A phenylalanine, set in a strand beside a loop proline, is the most distinctive residue of this site. It belongs to the target, an orphan protein from Pseudoalteromonas, whose sequence here may be a single domain. The binder is a 94-residue miniprotein.

Target sequence: MLIGAFLLWLPLSGHAHQLKAALSTVVVNETSSELELTHRYYLHDVEHAVAHLFGDEADIFSDRTAQNKFAEYVHAHIRLKQPNGQLLTLRNAGARIHKPFFFVYQQSTLPDDTARLSMQNTVLRDVWCAQVNMVNFKVHNTTRSLHFDGNDDWLSVNLEP

Starting binder: MKKLSKEEREKLFKKLMEGVENDADVRAKGLSEEQKQEMLEALVDQVEDIQDVEGGSPDFVDKLKIQVELNKKGNIEIYVKNEEGMILAMVILQ

Predicted complex (target, then binder):
């Protein structure tokens, strides 16, 4: 009899495959008049990425240097433009682990005009070609999303009511 | 660390399955029951991870919105959103 293990083995990594998606949120902090960016990554993905990108195989949870390297990597792979085409200065606002996630934070002064923002987000695309980065924008009362995959570079979101 | 109860997980799974079964384009893909089970359980696990981090209320699952669609490559995408329309979790089936 054929080993039915082929049929039991079949679905493991080739069929219903969950893509490695990261999730970011861009919100207005009305009190400080700033944009706040929060980037959420699975901790396992970060551990793999740090090993691949930097050769650092320490446990990410206990390795502050590896944490900082990943946060700086994220910072270098995300850019945001205001409607007039000028880049916003995204400041590193730290990182935090809350299992099973690694969070990276950024802040920017809120531009006067947020009617249309443009973003570039290539985080982890140099580690996995199938990486998806989803970004929520909540600006005042408008909620919209951008989806970065494949060869996406600059994408724009209309934030007018 | 807070986890979804068995009842909450079953409620969410049913909600996701109803979303999948109500979409004509996704039904046309002809996913097996095993593929649907695997995909939707992975998404339930994601929602559980997020509830633990974000701090969920007792009616957290009740308030979630499910969006199901085909993407530009013809692959299935399932989004779990909050009441404000922000995406909290997703799965893409390739």
């Amino acid at each position: 009899m054929l080993i039915g293990a082929f049929l039991l083995w079949l679905p493991l990594s080739g069929h219903a495959h969950q893509l490695k998606a990261a999730l970011s949120t861009v919100v207005v902090n009305e009190t400080s008049s700033e944009l706040e960016l929060t980037h959420r990554y699975y901790l396992h993905d970060v551990e793999h990425a740090v090993a691949h990108l930097f050769g650092d195989e320490a446990d990410i949870f206990s390795d502050r240097t590896a944490q900082n390297k990943f946060a700086e990597y994220v910072h270098a792979h995300i850019r945001l433009k205001q409607p007039n085409g000028q880049l916003l200065t995204l400041r590193n606002a730290g990182a935090r682990i809350h299992k099973p996630f690694f969070f990276v934070y950024q802040q920017s002064t809120l531009p006067d005009d947020t009617a249309r923002l443009s973003m570039q987000n290539t985080v982890l695309r140099d580690v996995w070609c199938a990486q998806v980065n989803m970004v929520n924008f909540k600006v005042h009362n408008t909620t919209r999303s951008l989806h970065f995959d494949g060869n996406d570079d600059w994408l724009s979101v209309n934030l007018e009511p | 660390m807070k986890k979804l109860s068995k009842e909450e997980r079953e409620k969410l799974f049913k909600k996701l399955m109803e979303g999948v079964e109500n979409d004509a384009d996704v039904r046309a893909k002809g996913l097996s029951e095993e593929q649907k089970q695997e995909m939707l359980e992975a998404l339930v696990d994601q929602v559980e991870d997020i509830q633990d981090v974000e701090g969920g209320s007792p009616d957290f699952v009740d308030k979630l919105k499910i969006q199901v669609e085909l993407n530009k490559k013809g692959n299935i995408e399932i989004y779990v959103k909050n009441e404000e329309g922000m995406i909290l979790a997703m799965v893409i089936l390739q």

All structures and outcomes here are computed rather than measured, and each effect comes from comparing modelled interfaces. Every variant is made from the best design so far, called the reference, and judged against it.

At the start, Asp49, Ile50 and Val53 of binder helix 3 gather around that phenylalanine, target Phe101. Binder strand 3 and the loop before it lie across target residues that include Leu19, Ala21, Met134 and Asn136.

## Variant 1: D45E

D45E, in the binder's third helix, is predicted to disfavor binding. Neither the aspartate nor the longer glutamate makes a lasting contact with the target, so the contacts do not explain the loss. The starting design remains the reference.

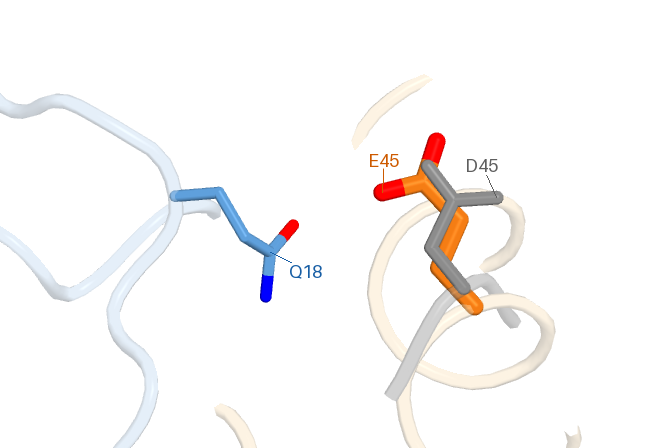
D45E is shown near target Gln18, with the old side chain gray, the new one orange and the target residue blue. The close-ups each come from a single predicted structure, whose polar contacts are dashed; the text follows the consensus of the predictions, so the two can differ.

## Variant 2: M90R/Q94N

Given M90R/Q94N, the binder is predicted to bind worse. In strand 3, Met90 rests against target Ala21 and Met134, whereas arginine lies against Val132 and Met134. Asn94 gives up the contact of Gln94 with target Leu19, and binder Ile92 and Leu93 also lose their partners. A charged group may suit this nonpolar patch poorly, but either mutation could be responsible.

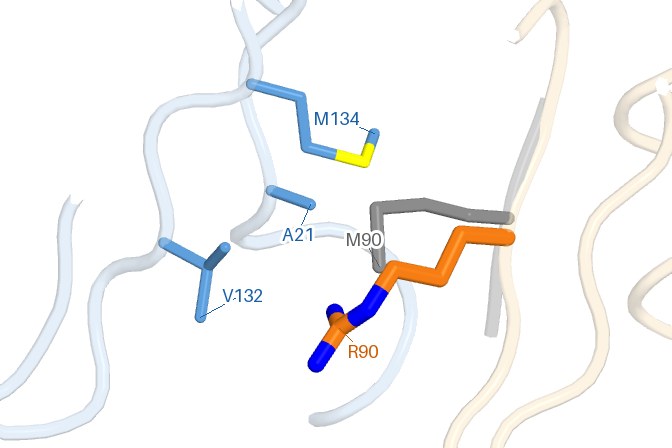
M90R is shown with target Ala21, Val132 and Met134.

## Variant 3: A42H/V91Y

Versus the reference, A42H/V91Y is computed to be about as good a binder. On helix 3, Ala42 grazes target Gln18, and histidine only grazes His17. On strand 3, Val91 sits against target Gln18, while tyrosine merely brushes Ala16. The strand's end loses contacts as binder Ile87 gains target Met134. Neither ring appears to find a snug place, and the pair is not kept.

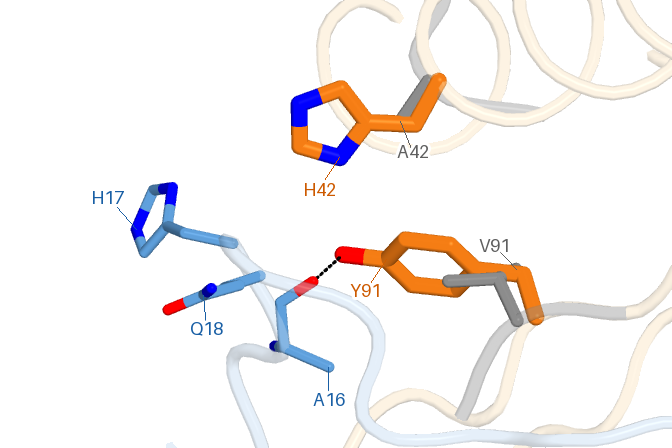
A42H and V91Y are shown with target Ala16, His17 and Gln18.

## Variant 4: E84K/L93M

If E84K/L93M is made, the binder is expected to bind far worse. Loop residue Glu84 has a backbone hydrogen bond with target Thr143, which lysine scarcely reaches. In strand 3, Met93 loses the leucine's contact with target Ala16. The binder also shifts, parting its Val53 from target His98 and Phe103 and its Tyr79 from target Met134. This wider disturbance may explain the size of the loss, though it cannot be assigned to either mutation.

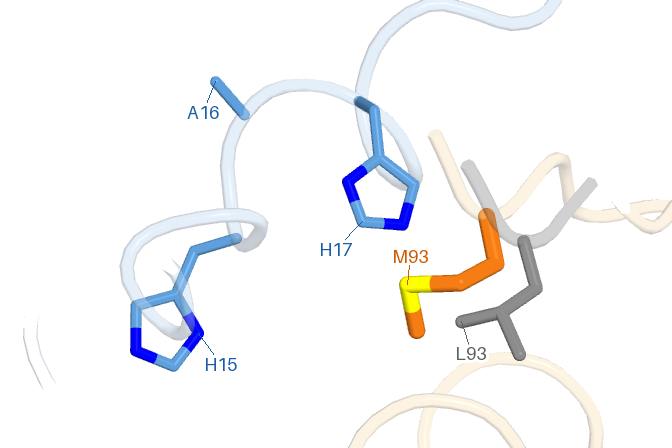
L93M is shown with target His15, Ala16 and His17.

## Variant 5: A42S/L88I

Carrying A42S/L88I, the binder is modelled to bind less readily. Ser42, like alanine, hardly meets target Gln18. In strand 3, Leu88 has a backbone hydrogen bond with target Arg40, but isoleucine only skims Arg40 and Leu23. Helix 3 loosens too: Asp49 loses its hydrogen bond to target Tyr42, and Ile50 and Val53 leave Phe101. Branching next to the backbone at position 88 may disturb the fit, although the serine cannot be excluded.

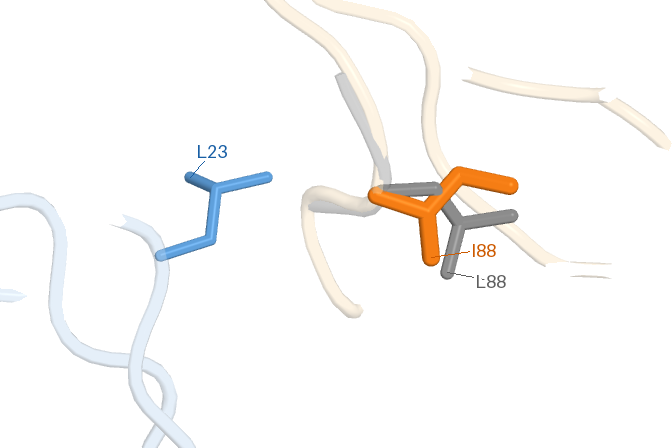
L88I is shown with target Leu23.

## Variant 6: M86W/Q94N

The takeaway for M86W/Q94N is that predicted binding deteriorates sharply. Loop residue Met86 touches target Thr25 and Asn136, and tryptophan adds Val27, Lys138 and Thr143. Yet binder Glu84, Ile87 and Met90 lose their holds on target Thr143, Leu23 and Ala21, respectively, and Asn94 again lacks Leu19. The bulky ring may gain its contacts at its neighbors' expense, but its effect is not separated from that of Q94N.

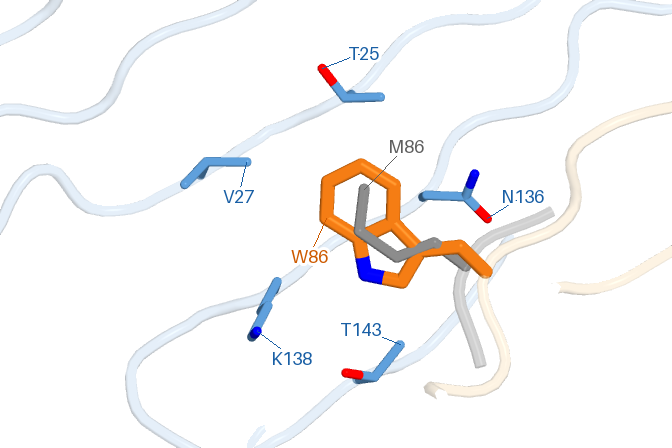
M86W is shown with target Thr25, Val27, Asn136, Lys138 and Thr143.

## Variant 7: Q46L/I92V

Within the binding region, Q46L/I92V is predicted to favor binding. On helix 3, Gln46 only brushes target Tyr42, whereas leucine nestles against Lys20, Tyr42 and Phe101. Aromatic rings and the hydrocarbon stem of a lysine are natural partners for a nonpolar side chain.

On strand 3, Ile92 touches target Val132, while valine meets Leu19 and forms a main-chain hydrogen bond with it. Binder Met90 gains a similar bond with target Ala21, as in a β-sheet spanning both proteins. Binder Met39 gains a backbone hydrogen bond with target Gln18, and Glu84 loses its bond with target Thr143. Packing and strand pairing may both contribute. The two mutations are carried forward in the new reference.

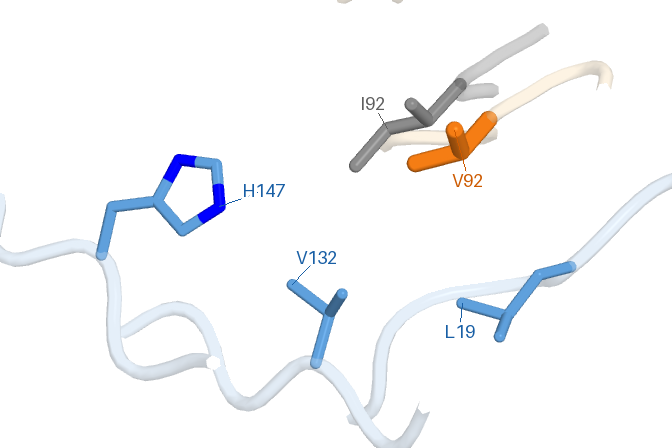
I92V is shown with target Leu19, Val132 and His147.

## Variant 8: V92S

Given V92S, the binder is expected to bind much as before. Serine loses the valine's packing against target Leu19 but preserves the main-chain hydrogen bond. This suggests that backbone pairing matters more here than a nonpolar side chain. The reference keeps Val92.

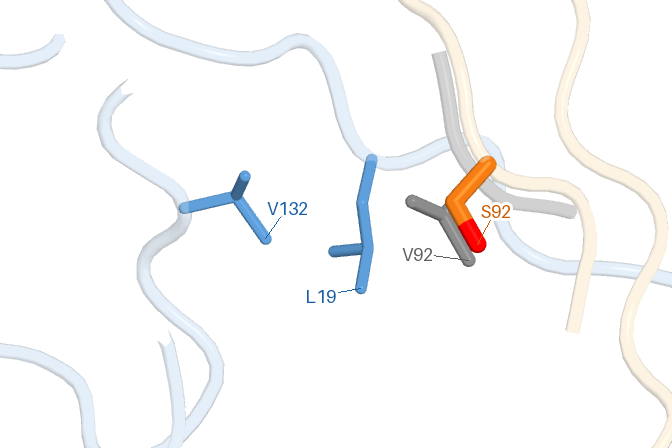
V92S is shown with target Leu19 and Val132.

## Variant 9: L46G

Versus the reference, L46G is predicted to be the weaker binder. The leucine's packing against target Lys20, Tyr42 and Phe101 dwindles to a faint touch on Tyr42. New contacts elsewhere, such as binder Asp52 with target His98, do not compensate. The result supports a role for the leucine side chain, although glycine may also weaken the helix.

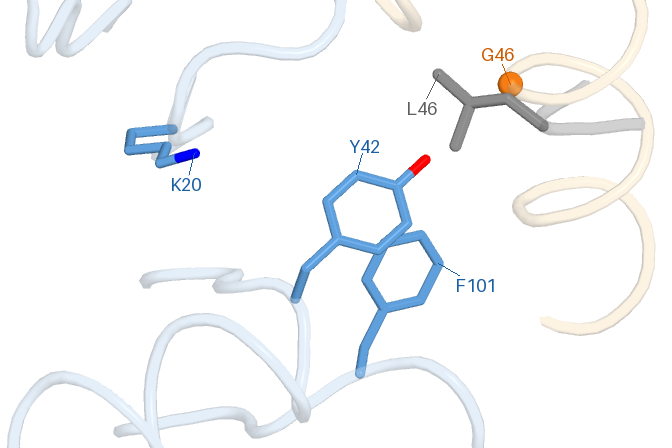
L46G is shown with target Lys20, Tyr42 and Phe101.

## Variant 10: A42I/I50V

If A42I/I50V is made, the binder is expected to bind far worse. Both positions lie on helix 3. Ile42, despite outgrowing alanine, only skims target Gln18 and Lys20. Ile50 spans target Arg40 and Phe101, but the shorter valine retains only Phe101. Binder Met39 and Val91 also lose target Gln18 and Lys20, respectively. Lost reach at position 50, added bulk at 42, or both may be responsible.

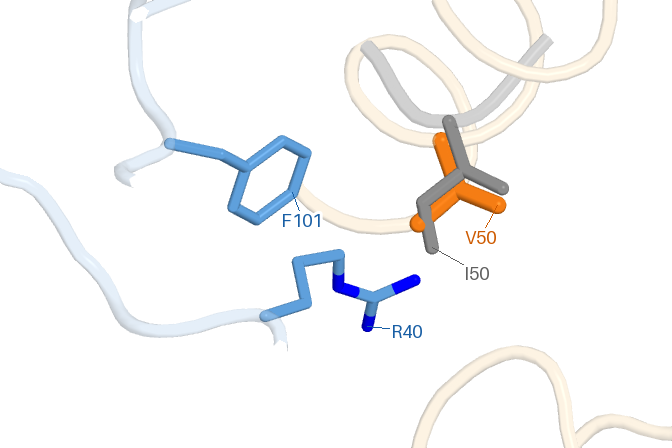
I50V is shown with target Arg40 and Phe101.

## Variant 11: I87S/M90I

Carrying I87S/M90I, the binder is modelled to bind much less readily. In the loop, Ser87 keeps the backbone hydrogen bond with target Asn136 but trades the isoleucine's contact with Leu23 for Met134. Ile90 retains target Val132 and Met134 and adds His147, yet loses both the packing and the main-chain bond that methionine has with Ala21. The binder shifts position. Weakened strand pairing and the loss of a nonpolar partner for Leu23 are plausible causes that this pair cannot distinguish.

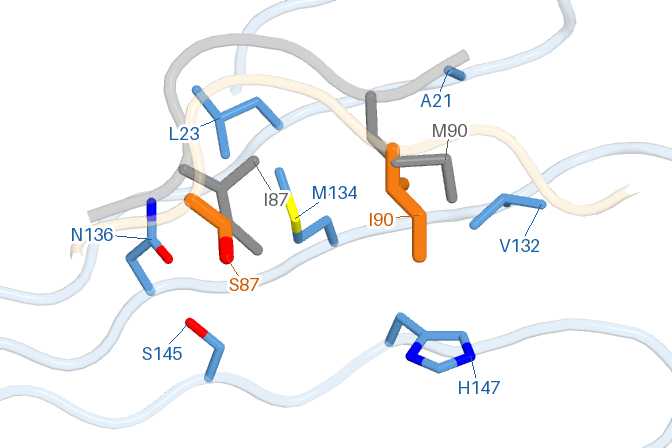
I87S and M90I are shown with target Ala21, Leu23, Val132, Met134, Asn136, Ser145 and His147.

## Variant 12: E84P

For E84P, the takeaway is that predicted binding holds steady. In the current reference, loop residue Glu84 forms a salt bridge with target Lys138, whereas proline has no persistent target contact. The bridge therefore seems to contribute little, as is common when water competes for the charges. Proline is not adopted.

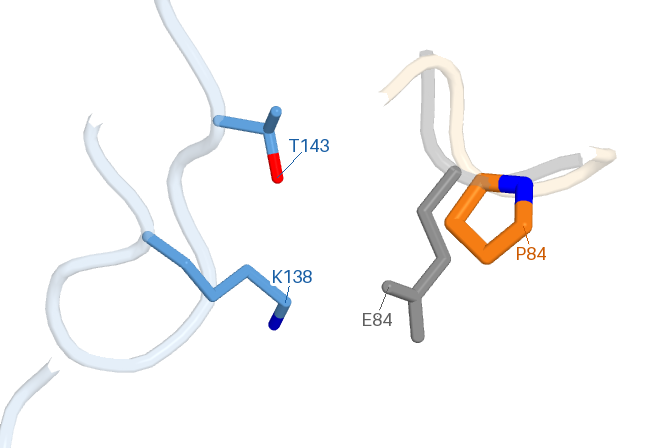
E84P is shown with target Lys138 and Thr143.

## Variant 13: E84D

E84D, in the same loop, has a roughly neutral influence on computed binding. The shorter aspartate preserves the salt bridge with target Lys138. Keeping and removing the bridge thus give similar results, again suggesting that it is dispensable. Glu84 stays.

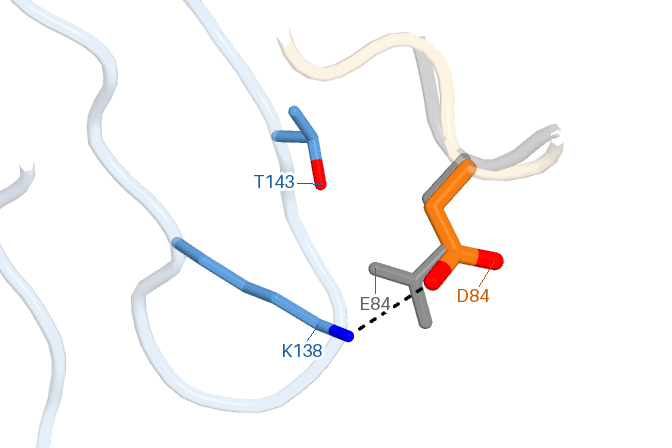
E84D is shown with target Lys138 and Thr143.

## Variant 14: I50T

Given I50T, the binder is predicted to bind worse. Threonine forms a hydrogen bond with target Arg40 but surrenders the isoleucine's packing against Arg40 and Phe101. The polar bond apparently does not repay the lost nonpolar surface. This single mutation points to a need for hydrophobic bulk at position 50, consistent with the earlier variant containing valine.

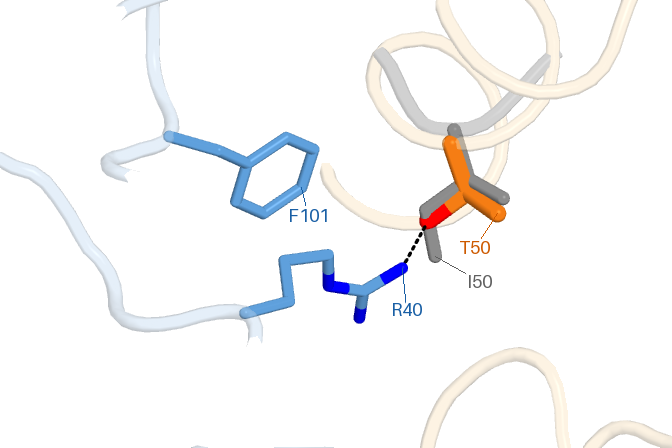
I50T is shown with target Arg40 and Phe101.

## Variant 15: D45E

Versus the present reference, D45E is modelled as the stronger binder. Asp45 has no stable partner, but glutamate, longer by a methylene group, forms a salt bridge with target Lys20. Binder Asp49 also pairs with that lysine and moves its packing from target Phe101 to Tyr42. Binder Leu46 loses Tyr42, while target Gln18 gains binder Leu93 and loses Met39.

The same mutation is unfavorable in the starting design, where it finds no partner. Q46L/I92V is the only difference in background, so that pair presumably brings the lysine within reach. D45E joins the reference.

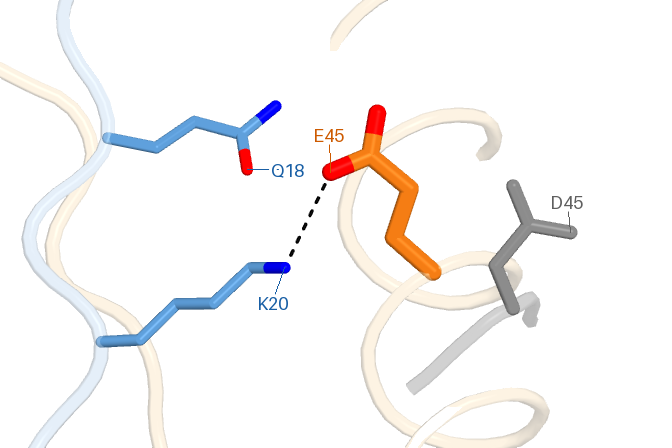
D45E is shown with target Gln18 and Lys20.

## Variant 16: V91L

If V91L is made, the binder is expected to bind about equally well. On strand 3, Val91 touches target Gln18 and Lys20, while leucine keeps only Lys20. Together with the earlier variant containing tyrosine, this suggests a tolerant position. Val91 is retained.

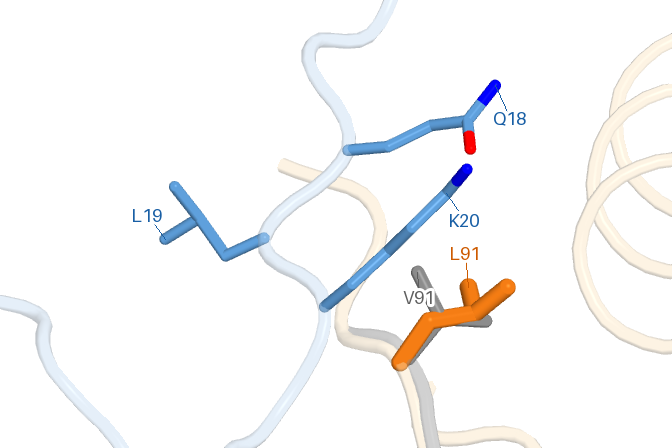
V91L is shown with target Gln18, Leu19 and Lys20.

## What the target wants

The best design overall carries D45E/Q46L/I92V. It is predicted to bind far better than the start, and its interface is modelled with confidence.

Final binder: MKKLSKEEREKLFKKLMEGVENDADVRAKGLSEEQKQEMLEALVELVEDIQDVEGGSPDFVDKLKIQVELNKKGNIEIYVKNEEGMILAMVVLQ

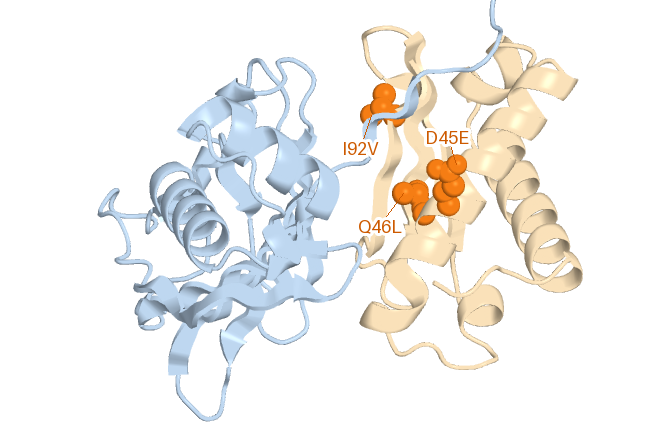
The whole final complex is shown with the target pale blue, the binder pale orange and the side chains that differ from the start as orange spheres.

On binder helix 3, the predictions favor nonpolar side chains beside acidic ones. Ile50 and Val53 cover target Phe101, and Val53 also meets His98 and Phe103. Leu46 lies against target Lys20 while Glu45 and Asp49 pair with its charge. The glutamate helps only in the background containing Leu46 and Val92.

Along binder strand 3, they favor main-chain pairing of positions 90, 92 and 94 with target Ala21, Leu19 and His17. Position 92 accepts valine or serine, both of which keep that pairing. Flexible, nonpolar Met90 suits target Ala21 and Met134, and binder Ile87 suits target Leu23. Binder positions 84 and 91 allow some latitude.

The predictions argue against glycine at 46 and threonine at 50. With less certainty, because the mutations come in pairs, they also discourage tryptophan at 86, valine at 50, the E84K/L93M combination, and the replacements tried for Ile87, Leu88, Met90 and Gln94. A new contact appears to be worth little if it costs helix packing or strand pairing.